# Reading a minibinder's interface with a TetR family regulator

The target was a TetR family transcriptional regulator from Nocardiopsis, and the starting design was a 63-residue minibinder.

Target sequence: MTAELSPPPERPTERLPEPDDLGRLLALRSARALADGADAEAGGGAPGPLPRRADLVLGAIVRRHVRHCAEQTARRRPHGTAAAPAPRPGGDRGRELTAALGRYRERVRTVIAQGLAEGSLGVPGAPAGLPARAAAAGASRRVLAVLDSACNWLGSPGAPPEHVLAEVYVDLVVRRLLAPPAGLRRPAP

Starting design: MTKKEAEKALKKAQKKYKQFQKEAKKLIENNASPKSIREFIEEEVEFLKEYNKVEYEYLALEE

Co-folded model of the target and the binder:
């Protein structure tokens, strides 16, 4: 499975991939890069304590996501140095893409769950008695939905610089969308 | 709140979120300024806090 993710840039010139084939490979590499980046911020792929408070880890994941969008958008520009990505992969690569995205979502969910447990993140409006896993799952869906728009904005001529947009998303996600309840002190890990 | 009332609220929130998505597309097509984009994202996030509340209330009634 992972052999096709090897980063060597060279491809045989005699048979270039179809545009759909290249897009499928790039989308899969992109999803795996996001998942690997989230794992790195969370201290690696293994379960265990986060290396920092969960709100800080989530902020780092958000910054990586926005930077990744900026890198993808640069590859789409039609100026001779970047190729436009092709549509989403199907078939076996579609299943691999779904799995890579699932890994990314699960890591985001577990970071949020830790933030809920330690009090550095919250889910405003979650009913009492909702299991923490379900609260974290809903929150991760909302965070990822908000982040999906970042690639669209970075493709716009009016978009802020990537680092400015990244900090906007960090503030809105970590400090607004997942704000812990007002007045509560965060427990030490 | 009844399950039917919570379901109706969730569907209303889902429809409003689709309106946010349509507005985002218009802003992109119109080359909106960085300030306009930041203000829109802030509005979207504030709405998504309400979306989360409505969704969690619905999920709590599903058990």
């Amino acid at each position: 499975m992972t052999a096709e993710l090897s980063p060597p840039p060279e491809r045989p010139t005699e048979r270039l991939p179809e545009p759909d084939d290249l897009g499928r490979l790039l989308a899969l590499r992109s999803a795996r890069a996001l998942a690997d980046g989230a794992d790195a911020e969370a201290g690696g792929g293994a379960p265990g304590p986060l290396p920092r408070r969960a709100d800080l880890v989530l902020g780092a994941i958000v910054r990586r996501h926005v930077r990744h969008c900026a890198e993808q958008t640069a590859r789409r520009r039609p100026h001779g140095t970047a190729a436009a990505p092709a549509p989403r992969p199907g078939g076996d690569r579609g299943r691999e893409l779904t799995a890579a995205l699932g890994r990314y979502r699960e890591r985001v969910r577990t970071v949020i769950a830790q933030g809920l447990a330690e009090g550095s993140l919250g889910v405003p409006g979650a009913p009492a008695g909702l299991p923490a896993r379900a609260a974290a799952a809903g929150a991760s869906r909302r965070v990822l939905a908000v982040l999906d728009s970042a690639c669209n904005w970075l493709g716009s001529p009016g978009a802020p610089p990537e680092h400015v947009l990244a900090e906007v998303y960090v503030d809105l996600v970590v400090r607004r969308l997942l704000a812990p309840p007002a007045g509560l002190r965060r427990p030490a890990p | 709140m009844t399950k039917k009332e919570a379901e109706k609220a969730l569907k209303k929130a889902q429809k409003k979120y689709k309106q946010f998505q349509k507005e985002a597309k218009k802003l992109i097509e119109n080359n909106a300024s960085p300030k306009s984009i930041r203000e829109f994202i802030e509005e979207e996030v504030e709405f998504l806090k309400e979306y989360n509340k409505v969704e969690y209330e619905y999920l709590a009634l599903e058990e």

The binder met the target mainly through two helices. At one end, its A24, L27, I28, I37, F40 and I41 gathered around target W153. Along helix 2, binder V45 and L48 lay against target V146, while binder E42 and E46 formed salt bridges with target R176. Farther on, binder E55 paired with target R141 and R142, and binder Y56 and A60 reached the target loop carrying P127.

All structures and outcomes here came from computational predictions, and none was measured. Each mutant was compared with the template, meaning the best design up to that point.

## 1. A60K

The A60K mutation was predicted to boost affinity for the target. Near the end of binder helix 2, lysine rested on target P127 just as alanine had, so the local contact did not explain the gain. Elsewhere, binder K49 acquired a hydrogen bond to the backbone of target R176, which may have helped. This mutant became the template.

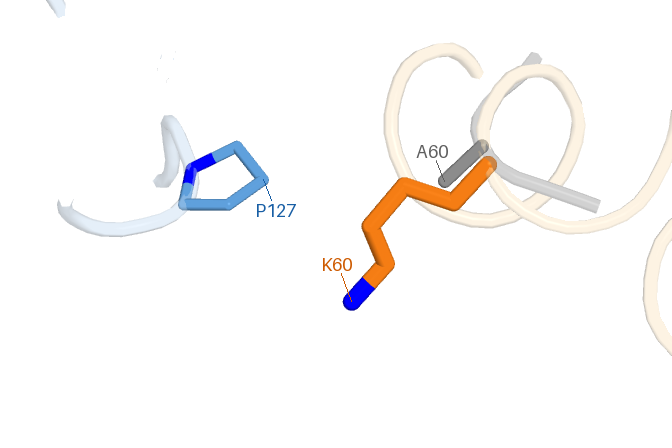
A60K near target P127, with the old binder laid onto the new pose, the old side chain in gray, the new one in orange and the target residue in blue. Each close-up shows one of several predicted models, with close polar atoms joined by dashes; the text counts only contacts that most of the models share.

## 2. I28A

Modeling suggested that, upon I28A, the binder gained a great deal of affinity. Alanine in helix 1 kept isoleucine's contacts with target N152 and W153, while binder Y17 and E44 newly settled against target A145 and V146, respectively. Trimming the side chain probably let the helices seat more snugly. The swap was carried forward.

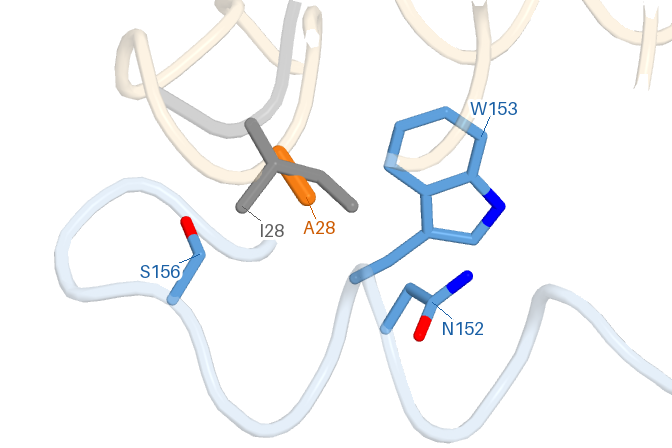
I28A beside target N152, W153 and S156.

## 3. A24L

Binding-wise, the A24L variant was predicted to be severely impaired. One helical turn from binder A28, leucine still touched target W153, but binder L27 and F40 lost that ring, and A28 lost target N152. The added bulk seemingly propped its neighbors away from the surface. The template kept A24.

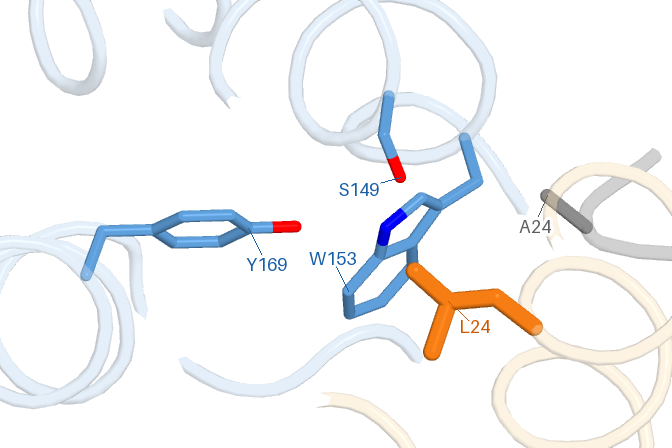
A24L with target S149, W153 and Y169.

## 4. L48F

The L48F mutation left predicted affinity about the same. Leucine in helix 2 had only grazed target R142, V146 and L177, whereas phenylalanine lay firmly against R142, A145 and V146. However, binder Y17 lost its hydrogen bond to the target A145 backbone, and binder E44 left V146. Gains and losses may have canceled, and the swap was not kept.

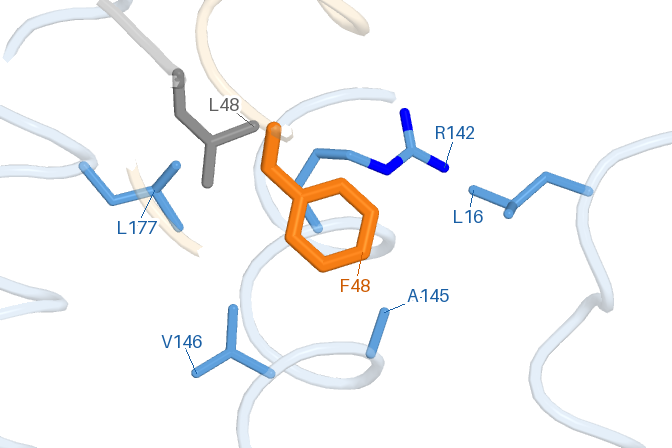
L48F among target L16, R142, A145, V146 and L177.

## 5. F40L

Modeling suggested that, upon F40L, the binder lost much of its affinity. Leucine in helix 2 still reached target W153, but binder Y17, L27 and A28 no longer rested on target A145, W153 and N152, respectively. New contacts, including a hydrogen bond from binder E44 to target S149, did not compensate. The aromatic ring may have helped position helix 1, and F40 stayed.

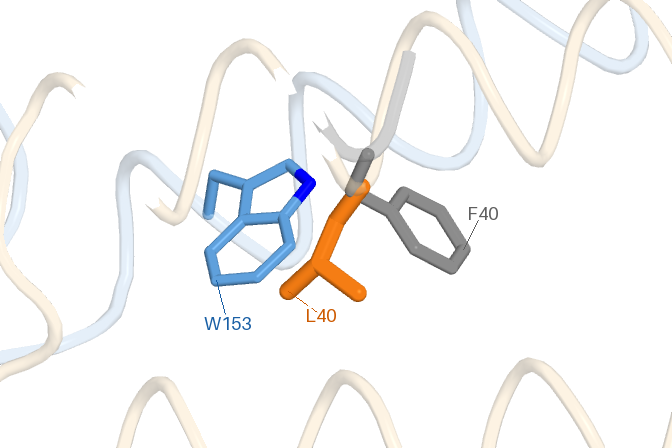
F40L next to target W153.

## 6. E44K

Binding-wise, the E44K variant was essentially unchanged in the prediction. Glutamate in helix 2 had leaned on target V146; lysine instead formed a salt bridge with target D148 and a hydrogen bond to the target A145 backbone. Binder Y17 gave up its own bond to that backbone and, along with binder Q21, bonded to D148. The polar network apparently rearranged without net benefit, so the template stood.

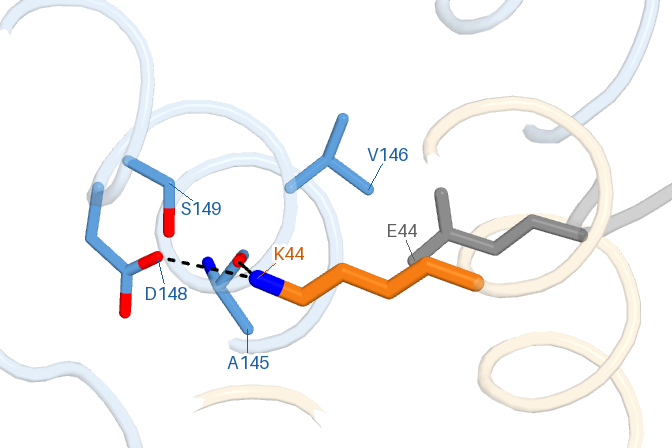
E44K with target A145, V146, D148 and S149.

## 7. E44Q

The E44Q mutation was predicted to compromise affinity. Glutamine preserved the contact with target V146, but binder Y17 lost its hydrogen bond to target A145, and binder Y56 stopped resting on target A135. Loss of negative charge alone was an unlikely cause, since lysine had been tolerated. Perhaps glutamine lacked lysine's compensating polar bonds. E44 remained.

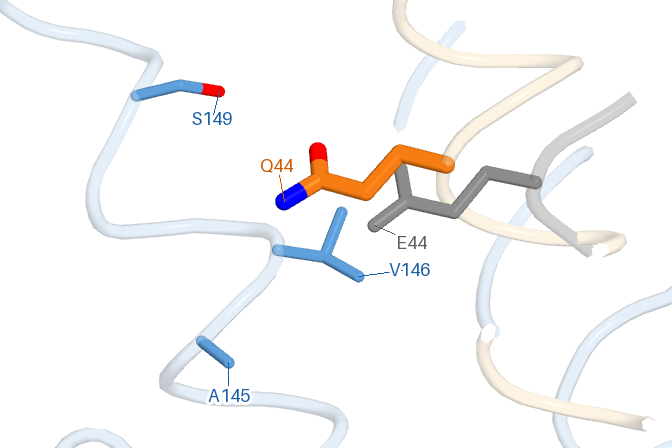
E44Q with target A145, V146 and S149.

## 8. A28W

Modeling suggested that, upon A28W, the binder's affinity fell sharply. Tryptophan kept alanine's contacts with target N152 and W153, reached target S156 and hydrogen-bonded to the N152 backbone, while binder E44 came off target V146. Alanine had now outperformed two larger residues, suggesting that close approach mattered more here than extra local contacts. The template kept A28.

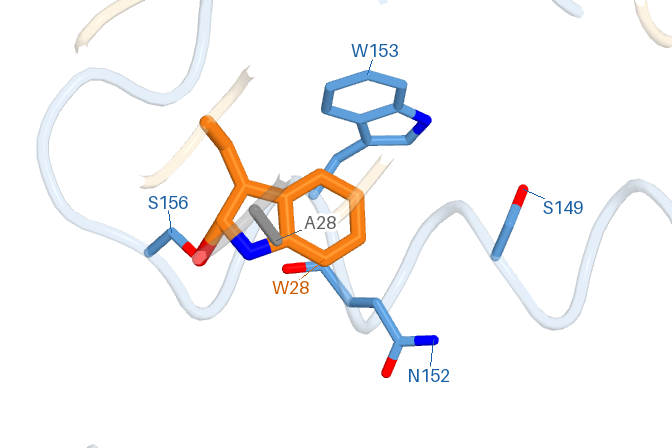
A28W beside target S149, N152, W153 and S156.

## 9. Y17F+N31D+E55K

Binding-wise, the Y17F+N31D+E55K variant was predicted to be greatly impaired. In helix 1, binder F17 touched target P19 and A145 but lacked the hydroxyl to bond with the A145 backbone. In the binder's loop, D31 only brushed target P157, where asparagine had rested. In helix 2, binder K55 traded the salt bridges with target R141 and R142 for one with target E18, and sat near the like charge of R142. This mutant alone could not apportion the blame, and none of its swaps was kept.

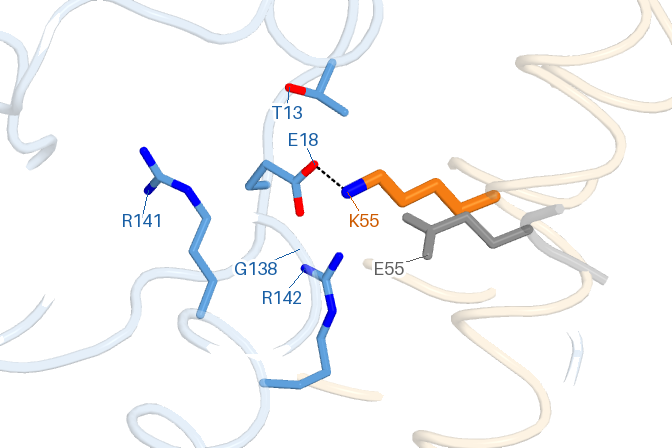
The E55K swap of this mutant, with target T13, E18, G138, R141 and R142.

## 10. E55K

The E55K mutation alone severely compromised predicted affinity. The mutant could not be placed on the target with confidence, so its contacts were unknown. Glutamate had paired with target R141 and R142, making attraction turned to repulsion the likely cause. This swap could have accounted for the previous mutant's decline, though that did not clear its companions. E55 stayed.

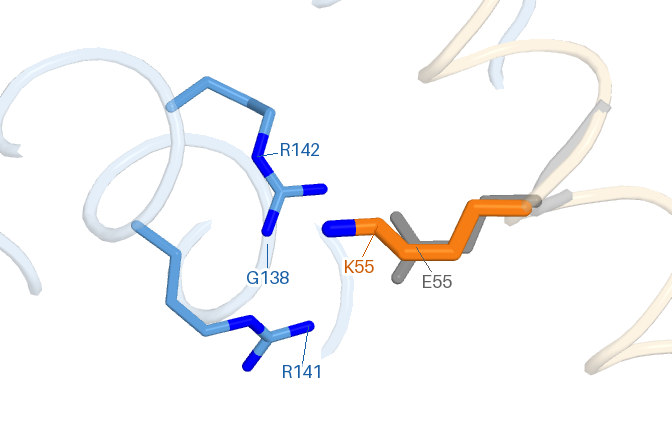
E55K laid onto the earlier design's pose, with target G138, R141 and R142.

## 11. N31G

Modeling suggested that, upon N31G, the binder gained affinity. Glycine gave up most of asparagine's contact with target P157, yet distant binder N52 gained packing and a hydrogen bond with target R142. Glycine allows unusual backbone angles, so it may have eased the turn between the helices and improved their seating. This mutant became the template.

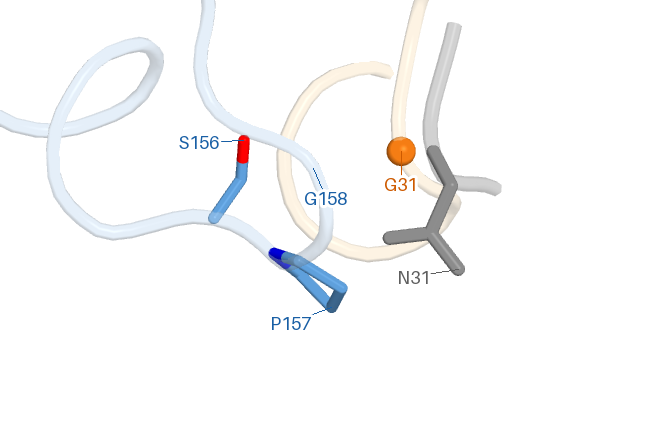
N31G near target S156, P157 and G158.

## 12. I41L+E46D+Y56L

Binding-wise, the I41L+E46D+Y56L variant was predicted to be improved. All three swaps lay in binder helix 2. L41 retained target Y169 and L172, D46 retained the salt bridge with target R176, and L56 added target A126 to tyrosine's contacts with P127 and L130. Binder V45 and L48 closed onto target V146, although some contacts lapsed, including binder E42's salt bridge with R176. Similar chemistry in new shapes may have refined the fit, but no single swap could be credited. All three were carried forward.

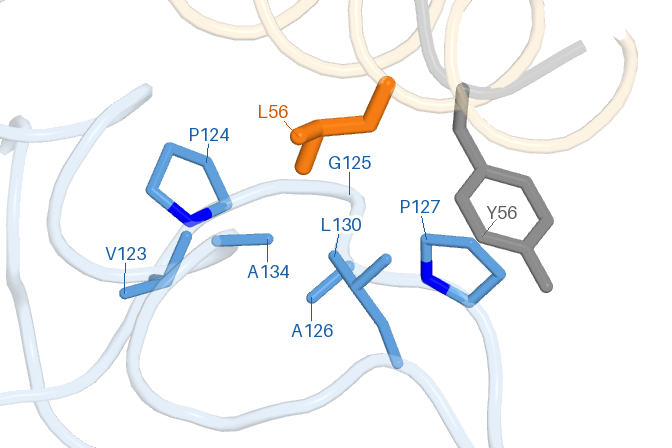
The Y56L swap of this mutant, with target V123 through P127, L130 and A134.

## 13. E42K

The E42K mutation was predicted to leave affinity about level. Like glutamate, lysine lay against target L172 and R176, despite now sharing the arginine's charge, while binder Y51 slipped off target R142. Binder E42 had already lost its salt bridge in the template, which may explain why this charge reversal was tolerated. The swap was not adopted.

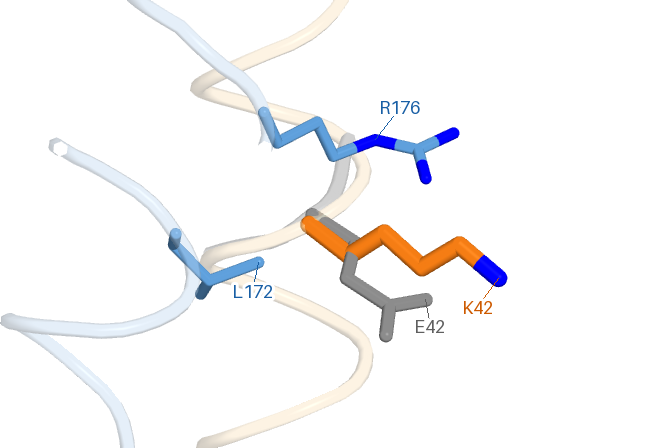
E42K beside target L172 and R176.

## 14. V45E

Modeling suggested that, upon V45E, the binder suffered a large loss of affinity. Midway along helix 2, valine had nestled against target V146, R176 and L177. Glutamate left V146 and L177, touched target L172 and paired with R176, while the salt bridges from binder D46 to R176 and from binder R38 to target D171 disappeared. A new ion pair probably could not repay those losses and the cost of placing charge on a greasy patch. V45 stayed.

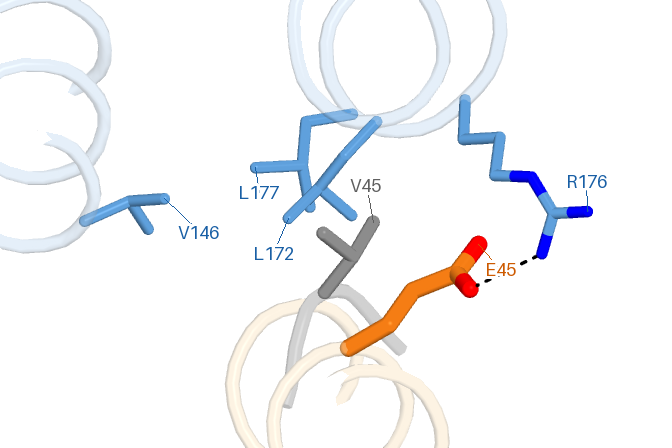
V45E among target V146, L172, R176 and L177.

## 15. K53R

Binding-wise, the K53R variant was computed to be about unchanged. Lysine in helix 2 had rested on target G125, which arginine only skimmed. Binder K49 and N52 lost contacts with target P124, while binder K60 gained a hydrogen bond to the target A128 backbone. This looked like an even trade along the target loop, and the template kept K53.

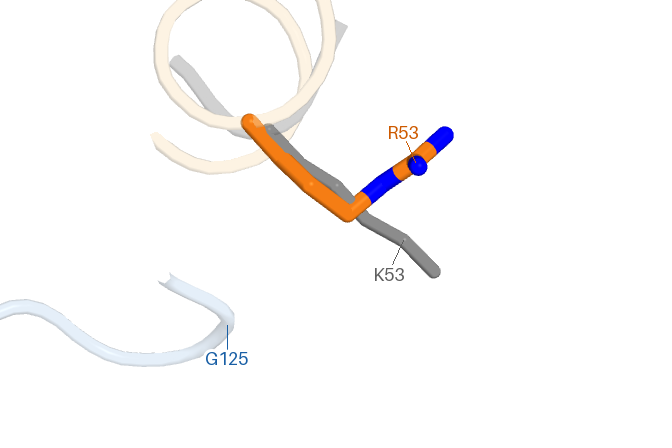
K53R near target G125.

## The final design and what the target wants

The best design was mutant 12, carrying I28A+N31G+I41L+E46D+Y56L+K60 in place of the starting residues, with K60 inherited from the A60K swap. It was predicted to bind far better than the start, and its interface was modeled with confidence.

Final design: MTKKEAEKALKKAQKKYKQFQKEAKKLAENGASPKSIREFLEEEVDFLKEYNKVELEYLKLEE

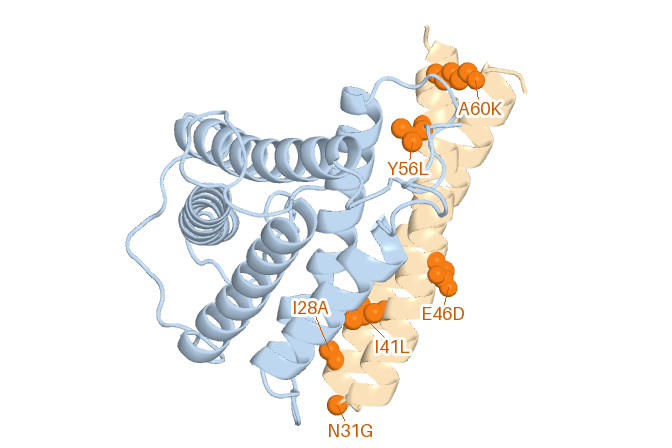
The whole final complex, with the target in pale blue, the binder in pale orange and the side chains that differ from the start as orange spheres.

Around target W153, the predictions favored a close hydrophobic fit: alanine at binder positions 24 and 28 and an aromatic ring at 40, flanked by L27 and I37, with glycine at 31 in the loop. Along helix 2, they favored nonpolar binder residues at 41, 45 and 48 over target V146, Y169, L172 and L177. Binder L56 suited the target's P127 loop, though it was tested only together with L41 and D46.

Among polar contacts, the predictions favored an acid at binder position 55, facing target R141 and R142. The best design also paired binder D46 with target R176, binder R38 with target D171, and binder Y17 with the target A145 backbone. Lysine at binder 42 or 44, phenylalanine at 48 and arginine at 53 brought no clear benefit. The predictions argued against bulk at binder 24 or 28, leucine at 40, glutamine at 44, an acid at 45 and a positive charge at 55, even where such swaps created new contacts.